Q: The target is dUTP diphosphatase from Bacillota.

Target sequence: MQLKIKRLTQTAKLPERAFPTEAGLDVFTDEEIMIESNQTVAISTGIALEIPDGYYGRLKGRSGLTLKSPLRVLEGTIDSSYRGEVKVMAEVKKDCTYHVPKGAKIAQLIIQPLPYFEVVEVDELSQTDRGENGFGSTGV

Starting binder: QEPVVQLGRRRVYLDPEKNQLMLIWEGPKMTPEERSLYLRAAAAMRRGDKAEALRLIEEFAAVVRANQ

Predicted structure:
Amino acid sequence: MQLKIKRLTQTAKLPERAFPTEAGLDVFTDEEIMIESNQTVAISTGIALEIPDGYYGRLKGRSGLTLKSPLRVLEGTIDSSYRGEVKVMAEVKKDCTYHVPKGAKIAQLIIQPLPYFEVVEVDELSQTDRGENGFGSTGV
Amino acid sequence: QEPVVQLGRRRVYLDPEKNQLMLIWEGPKMTPEERSLYLRAAAAMRRGDKAEALRLIEEFAAVVRANQ
Repeated sequence: MQLKIKRLTQTAKLPERAFPTEAGLDVFTDEEIMIESNQTVAISTGIALEIPDGYYGRLKGRSGLTLKSPLRVLEGTIDSSYRGEVKVMAEVKKDCTYHVPKGAKIAQLIIQPLPYFEVVEVDELSQTDRGENGFGSTGV
Repeated sequence: QEPVVQLGRRRVYLDPEKNQLMLIWEGPKMTPEERSLYLRAAAAMRRGDKAEALRLIEEFAAVVRANQ
């Protein structure tokens, strides 16, 4: 299976895995941007994708960067039919500013299977041992 | 990697191989002067004018310190 990627600019960097076993592809900015508190920005990547039918893309933050910086990447989804520029939505923590240089690794892209369902309204659901017992633990 | 400026929780990093600066700023919003000095330094670094970039970073640090 191939993930086809088009560079929309000469400076765009292709998403890549550092190791073959990693779940996500590193995603790089194609712009320099100063991100301040009280704003949500759409960061350019300079790439467009052709995600295979039966799959979708997830954009998410990188745990190490989230731990060590005020940058907060908002999770996004990319439909297999989307051919526009991939953009990374991001904010920063209150009372912070984060300068992102061009070509910086700021997010990851995960390609996942997309199950198709017919949505059907019913009056009753089948019974299970769990039933209506929702969340399992208070977790404390 | 060590920052080229560290003023409390405010840090500037330099990548000399990519001719890039990066800023992590935690605290009150940058003043227009602080922002201008940093952005001018980043632009000078991108041009490869390292001497001008470092001069502007020193001025930036002095202004930040004076505003503390």

Every structure and outcome discussed here is a computer model's prediction, and no experiment has checked any of them. The first design makes two changes on the binder's helix 1, R35L and Y38H. How does it fare?

A: It is predicted to bind much worse than the starting design, which stays the current lead. There, Arg35 packs on the target's Met34 and forms a salt bridge with Glu36, while Tyr38 packs on Met34 and His99 and hydrogen-bonds to His99. With Leu35 and His38, the model can't place the binder with confidence. Leucine can't replace the salt bridge and histidine has a smaller ring, but the pair doesn't show which change matters.

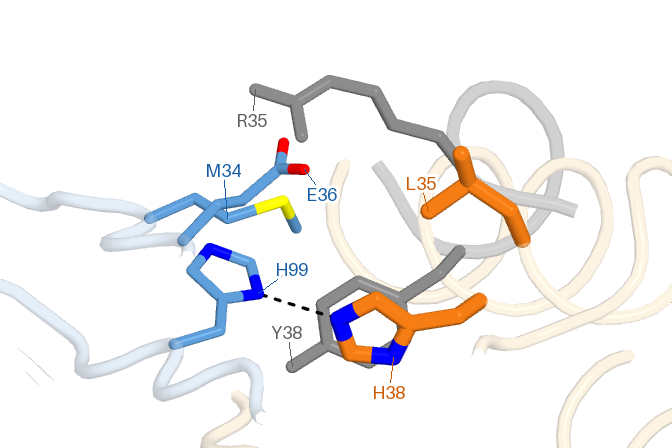
R35L and Y38H on the binder, old side chains in gray and new ones in orange, with the target's Met34, Glu36 and His99 in blue. Here and below, any dashes link polar atoms that lie close in one sampled model; only those that persist from model to model count as bonds in the text.

Q: What if Arg35 is changed alone, and its charge reversed, with R35E?

A: The predicted effect is close to neutral, so the current lead stays. Glu35 gives up the salt bridge and sits near the target's Glu36, a like charge, and Met30 in the nearby loop loses its packing on Thr97. That sounds costly, yet little changes. Perhaps the binder's Lys29, which also pairs with Glu36, makes Arg35 less necessary.

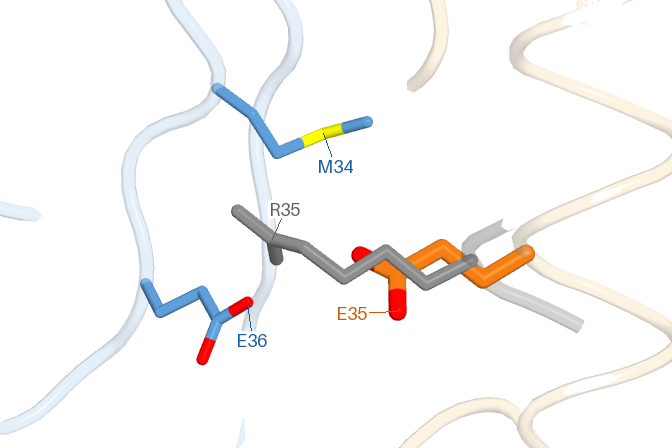
R35E on the binder, beside the target's Met34 and Glu36.

Q: Now strand 3 of the binder. Leu23 sits in the middle of it; what does L23Y do?

A: This change is predicted to be very harmful, and it is dropped. Leu23 packs on the target's Met34, and its backbone hydrogen-bonds with the backbone of His99. With tyrosine there, no reliable placement emerges. Tyrosine is larger and carries a polar hydroxyl, so it may simply not fit the space leucine fills.

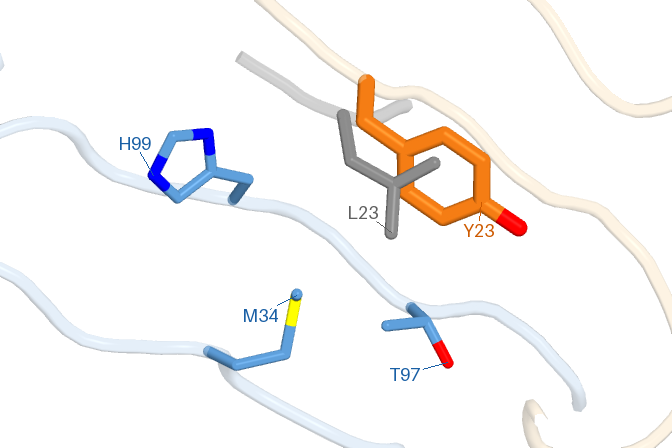
L23Y on the binder, with the target's Met34, Thr97 and His99.

Q: And a charged residue at the same place, L23R, combined with R46Q on helix 1?

A: The design is much less likely to bind, by the model, and the current lead is kept. Leu23 has the contacts just described, and Arg46 forms a salt bridge with the target's Glu32. Neither set survives in a trustworthy model. A long, charged arginine is probably a poor stand-in for leucine against Met34, though losing the charge at position 46 could contribute too.

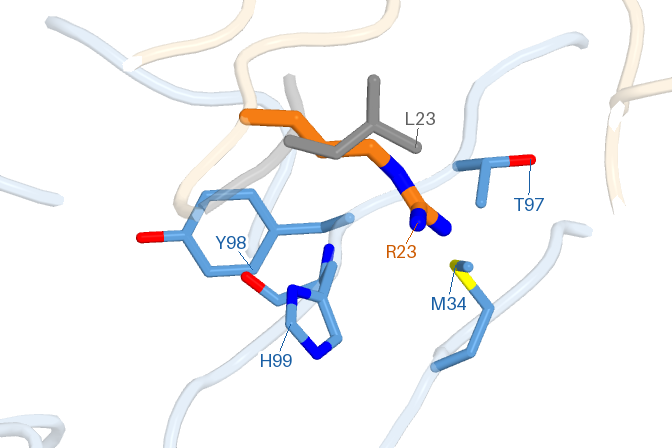
L23R on the binder, laid onto the earlier design's pose, with the target's Met34, Thr97, Tyr98 and His99.

Q: Next come Q20M, at the start of that strand's contacts, and G27H, in the loop after it. What happens?

A: Together they are predicted to bind far worse, so neither is carried forward. Gln20 packs on the target's Pro101, and its side chain hydrogen-bonds to the backbone of Lys102. Gly27 makes a backbone-to-backbone hydrogen bond with Asp95. The model loses its confident binding arrangement. One possible reason is that histidine adds bulk where glycine has no side chain at all, but the two changes are not separated.

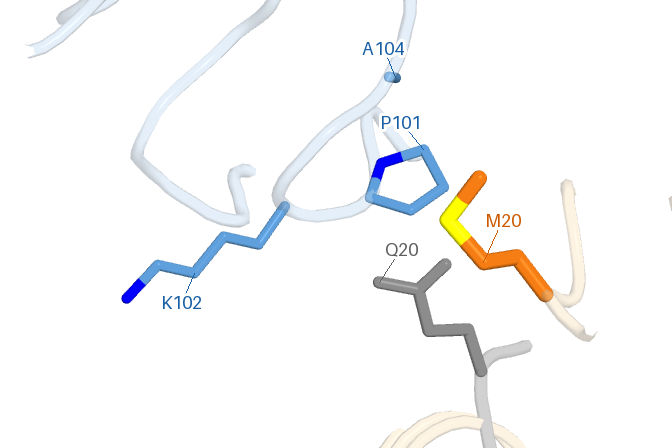
Q20M on the binder, with the target's Pro101, Lys102 and Ala104.

Q: Back to position 23: does a smaller polar residue, L23N, do any better?

A: No, the predicted effect is again strongly negative, and Leu23 stays. Asparagine is nearer leucine in size than tyrosine or arginine is, but it is polar, and the interface is no longer modelled with confidence. The likely loss is leucine's greasy contact with the target's Met34.

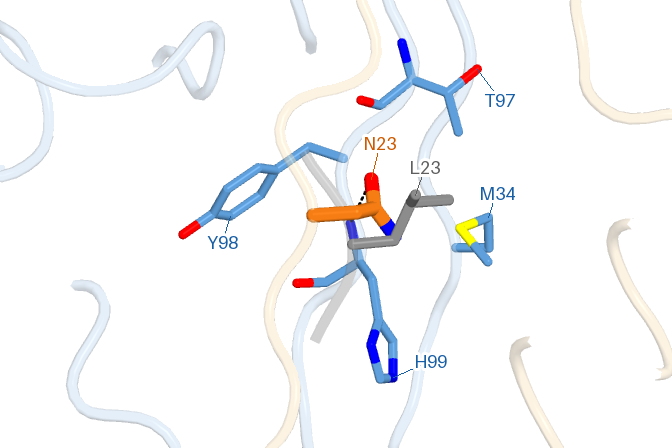
L23N on the binder, with the target's Met34, Thr97, Tyr98 and His99.

Q: One residue earlier on the strand, Met22 is another greasy side chain. What does M22K do?

A: It is predicted to be severely harmful, and the current lead is unchanged. Met22 packs on the target's Pro101; with Lys22, the model finds no dependable pose. A positive charge may be unwelcome here, since the target's own Lys102 comes right after Pro101.

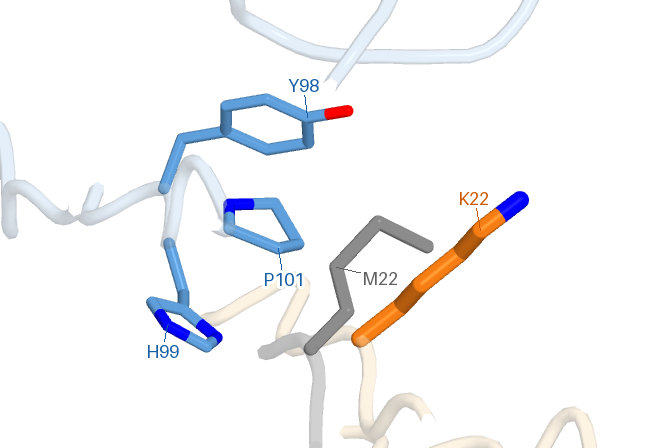
M22K on the binder, with the target's Tyr98, His99 and Pro101.

Q: In the loop after the strand, Lys29 could become aromatic. How does K29Y turn out?

A: It is predicted to bind worse, a plain loss though not among the largest, so Lys29 stays. Lysine forms a salt bridge with the target's Glu36. Tyrosine has no positive charge to offer that glutamate, which probably explains part of the drop, and the binder's placement becomes uncertain.

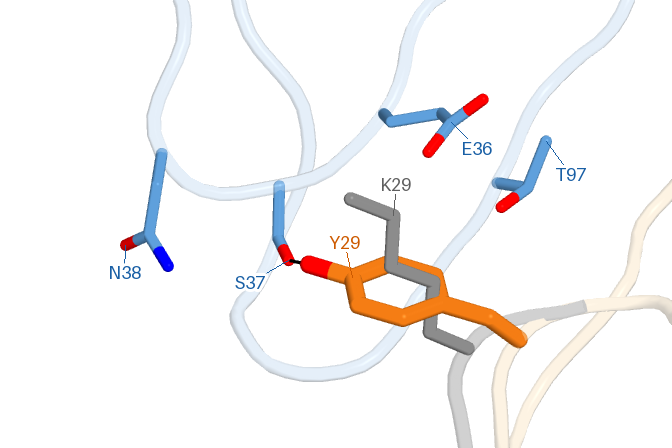
K29Y on the binder, with the target's Glu36, Ser37, Asn38 and Thr97.

Q: Glu26 is in the same loop. What about reversing its charge with E26R?

A: The change is predicted to be roughly neutral, and it is not carried forward. Glu26 packs on the target's Cys96, and Arg26 does the same. With that contact kept, the sign of the charge seems to matter little in this version of the interface.

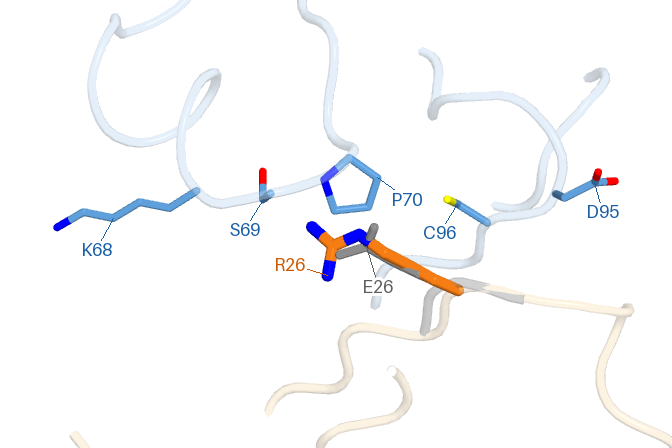
E26R on the binder, with the target's Lys68, Ser69, Pro70, Asp95 and Cys96.

Q: Suppose position 22 takes a negative charge instead, M22E, together with the mild swap R35K?

A: This pair makes little predicted difference, and the current lead stays. Met22's packing on the target's Pro101 gives way to Glu22 packing on Tyr98 and hydrogen-bonding to it. Lys35 keeps arginine's packing on Met34 and its salt bridge with Glu36. Nearby, Leu23 shifts from Met34 to Thr97, and Met30 loses Thr97. The new bond to Tyr98 may be what makes glutamate tolerable where lysine is not.

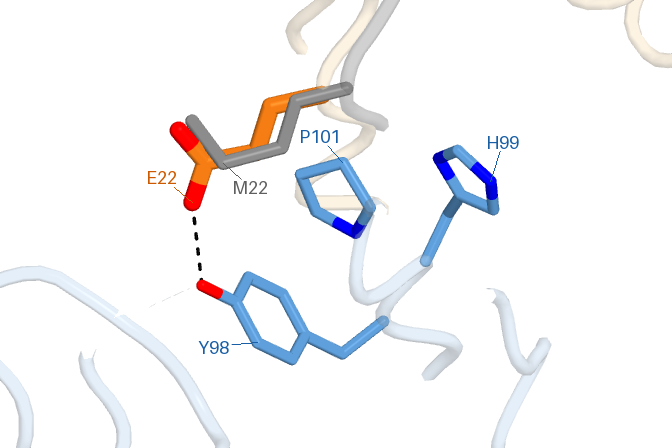
M22E on the binder, with the target's Tyr98, His99 and Pro101.

Q: R35L appeared earlier beside Y38H. What does it do alone?

A: Alone, it is about as likely to bind as the current lead, by the model, so it is not adopted. Leu35 hardly reaches the target's Met34 and has no salt bridge with Glu36. Leu39 also lets go of Met34, while Leu23 trades Met34 for Thr97. Since this change is tolerated, the earlier failure points to Y38H, or to the two together.

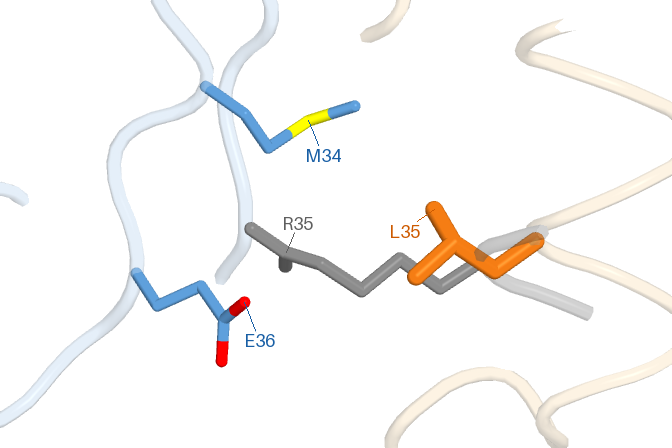
R35L on the binder, with the target's Met34 and Glu36.

Q: Further along helix 1, Ala42 is small. What does A42L do?

A: It is predicted to bind far better, and it becomes the current lead. Ala42 only grazes the target's Glu32 and His99, whereas Leu42 packs on His99. Other contacts rearrange: Arg9's side chain gains a hydrogen bond to the backbone of Leu67, Met22 now packs on Val100 and Leu23 on Thr97. In exchange, Leu21's backbone bond to His99, Leu23's packing on Met34 and Ile24's on Pro70 disappear. The larger greasy side chain probably fills space that alanine leaves open.

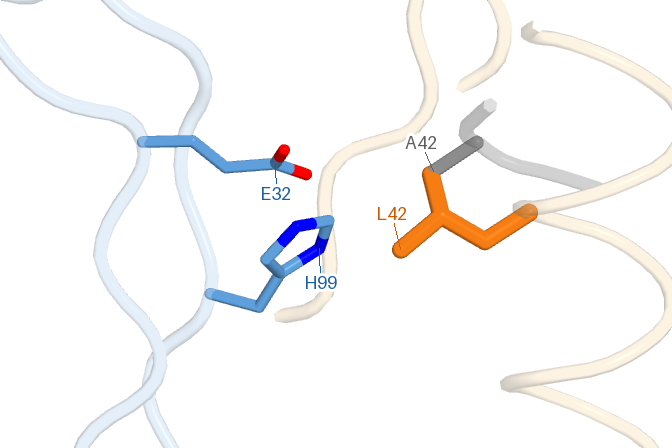
A42L on the binder, with the target's Glu32 and His99.

Q: On this new lead, what happens with Q20R and Y38F together?

A: The pair is predicted to be very harmful, and both changes are dropped. Gln20 packs on the target's Pro101, and Tyr38 packs on His99 and hydrogen-bonds to it. The variant has no confidently modelled interface. Phenylalanine keeps the ring but lacks the hydroxyl needed for that bond, a likely cost, though Q20R may share the blame.

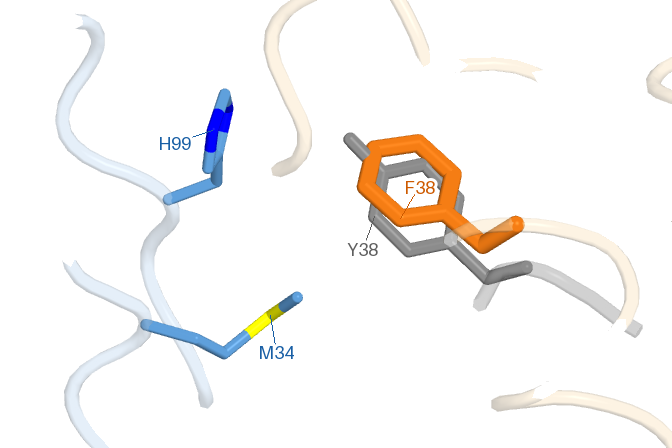
Y38F on the binder, with the target's Met34 and His99.

Q: Then E26N in the loop, with L42F on the helix?

A: That design is much less likely to bind, by the model, and the lead holds. In it, Glu26 packs on the target's Ser69, Pro70 and Cys96 and forms a salt bridge with Lys93, while Leu42 packs on His99. The variant has no well-defined pose. Asparagine has no charge to pair with Lys93, and that may hurt, but L42F could be just as responsible.

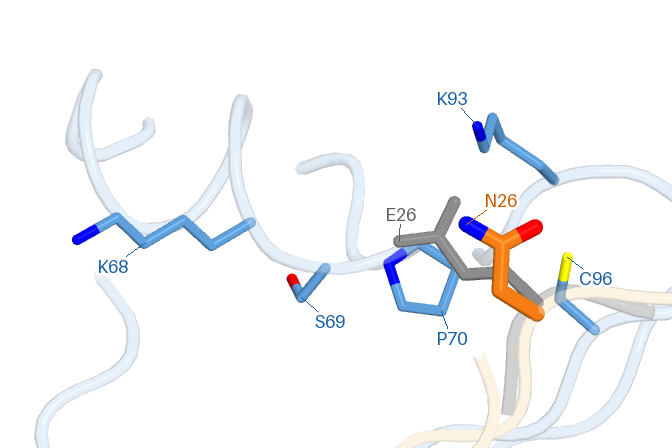
E26N on the binder, laid onto the earlier design's pose, with the target's Lys68, Ser69, Pro70, Lys93 and Cys96.

Q: What if both ends of the interface turn aromatic, with E26W in the loop and R46Y on helix 1?

A: The predicted effect is positive, a plain gain, and this is the new current lead. Trp26 gives up the salt bridge but packs on the target's Ser69, Pro70 and Lys93. Tyr46 replaces arginine's salt bridge to Glu32 with a hydrogen bond and packing on the same residue. Arg11 loses a hydrogen bond to the backbone of Lys68. Broad aromatic surfaces probably make up for the lost charge pairs, but the gain belongs to the pair.

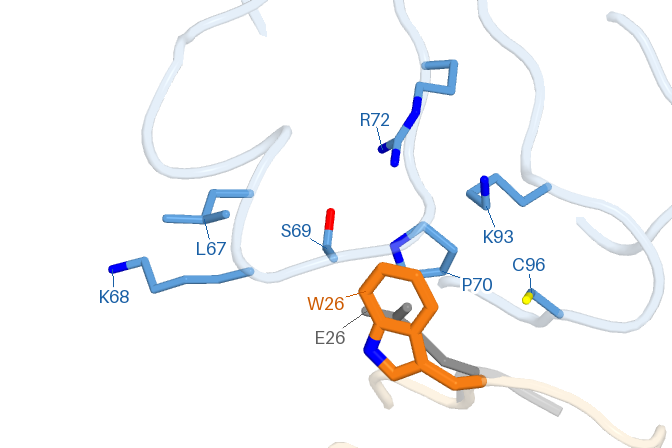
E26W on the binder, with the target's Leu67, Lys68, Ser69, Pro70, Arg72, Lys93 and Cys96.

Q: Does the lead need both? Try W26E, which restores glutamate and leaves Tyr46 in place.

A: It is predicted to bind far worse, so Trp26 stays. Its packing on the target's Ser69, Pro70 and Lys93 is gone, and no firm pose replaces it. Glutamate was acceptable here when Arg46 was present, so Tyr46 seems to depend on tryptophan's broad contact in the loop.

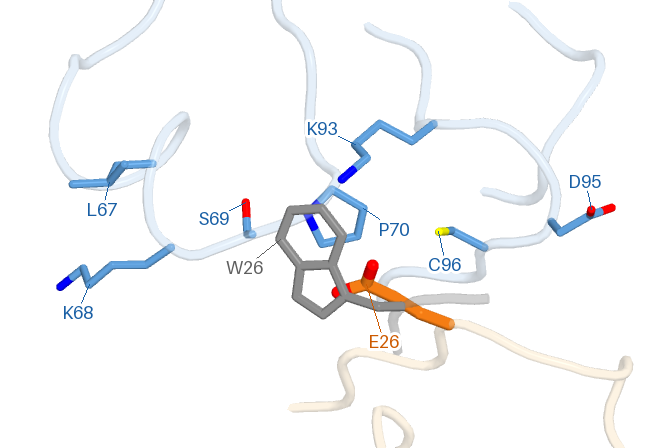
W26E on the binder, with the target's Leu67, Lys68, Ser69, Pro70, Lys93, Asp95 and Cys96.

Q: And a smaller greasy residue there, W26L, along with M22Y on the strand?

A: The two together are predicted to be highly damaging, and the lead is unchanged. Met22 packs on the target's Val100, and Trp26 has the contacts just named; neither replacement gives a confident interface. Leucine offers less surface than tryptophan, which may matter, but M22Y could equally be the cause.

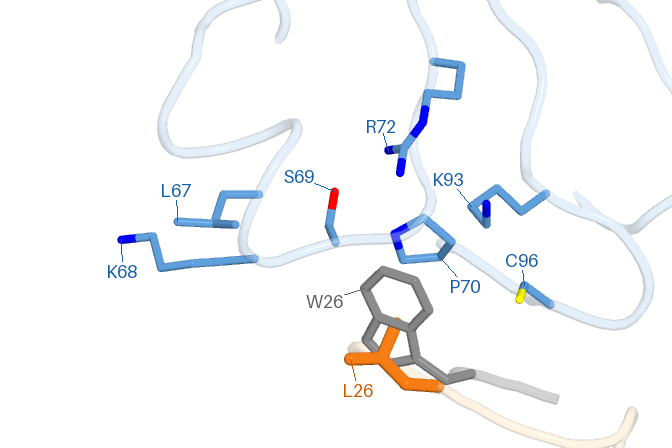
W26L on the binder, laid onto the earlier design's pose, with the target's Leu67, Lys68, Ser69, Pro70, Arg72, Lys93 and Cys96.

Q: Does L23R fare differently in this lead, paired with the conservative K29R?

A: It does not; the predicted effect is strongly negative, and both are rejected. Leu23 now packs on the target's Thr97 and keeps its backbone pairing with His99, while Lys29 packs on Asp95. The model can't settle on an interface with the two arginines. K29R preserves the charge, so L23R is the likelier culprit, though the pair doesn't prove it.

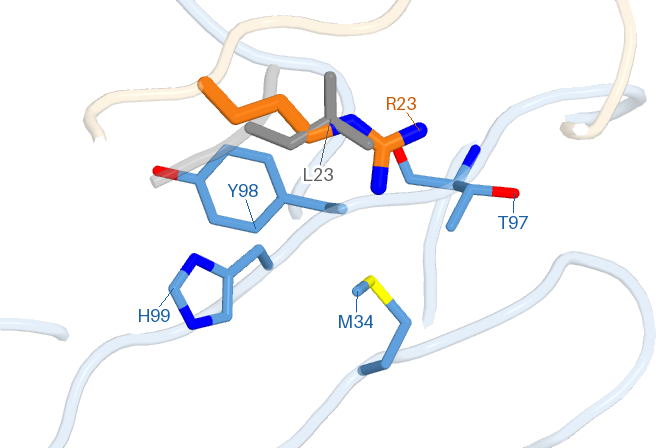
L23R on the binder, with the target's Met34, Thr97, Tyr98 and His99.

Q: Last, Pro28 in the loop. What does P28D do?

A: It is predicted to be very harmful, and proline remains. Pro28 makes only slight contact with the target's Asp95. Asp28 puts a second negative charge close to that one, and repulsion between them is the likely reason for the drop.

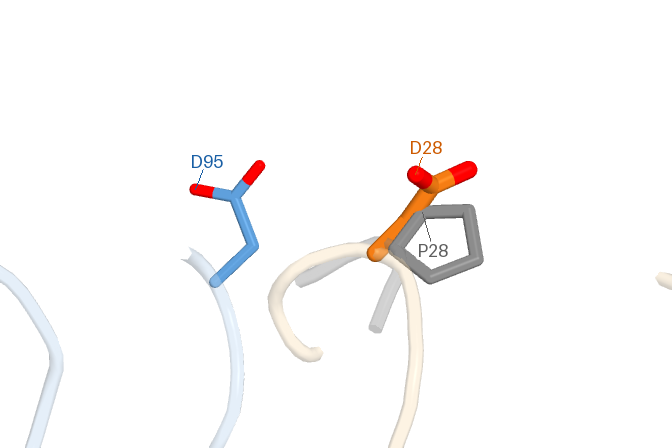
P28D on the binder, with the target's Asp95.

Q: Which design finishes as the best?

A: The one carrying A42L, E26W and R46Y, which is predicted to bind far better than the starting design.

Final binder: QEPVVQLGRRRVYLDPEKNQLMLIWWGPKMTPEERSLYLRALAAMYRGDKAEALRLIEEFAAVVRANQ

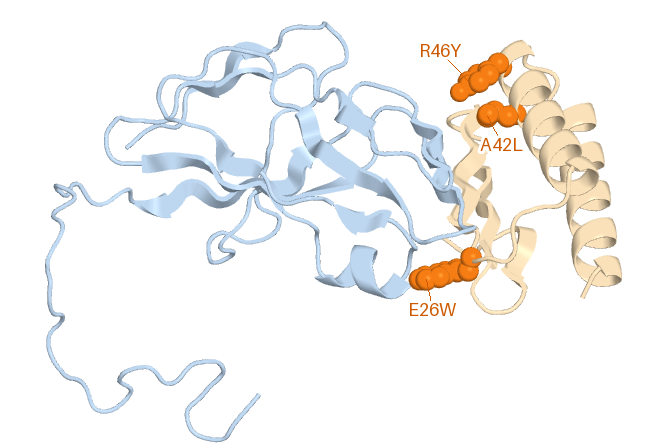
The whole final complex, with the target in pale blue, the binder in pale orange and the side chains that differ from the start as orange spheres.

Q: What, then, does this target want from a binder?

A: The predictions favor a greasy strand with aromatic and greasy support around it. Position 23 is the strictest: leucine sits against Met34 or Thr97 of the target, and tyrosine and asparagine each fail there alone, as arginine does in two pairs. Position 22 suits methionine; lysine fails, while glutamate passes alongside R35K. On the helix, position 42 favors leucine over alanine, for packing on His99. Tyrosine at 38 looks valuable for its ring and its hydrogen bond to the same histidine, though both of its replacements were tested in pairs.

In the loop, tryptophan at 26 covers Ser69, Pro70 and Lys93, and is needed once tyrosine occupies 46 beside Glu32. Lysine at 29 is better than tyrosine, near the acidic Glu36 and Asp95. Position 35 is forgiving. What to avoid is a negative charge at 28, facing Asp95, and polar or charged side chains at 23. Changes at 20 and 27 also call for caution, although no design tests either one alone.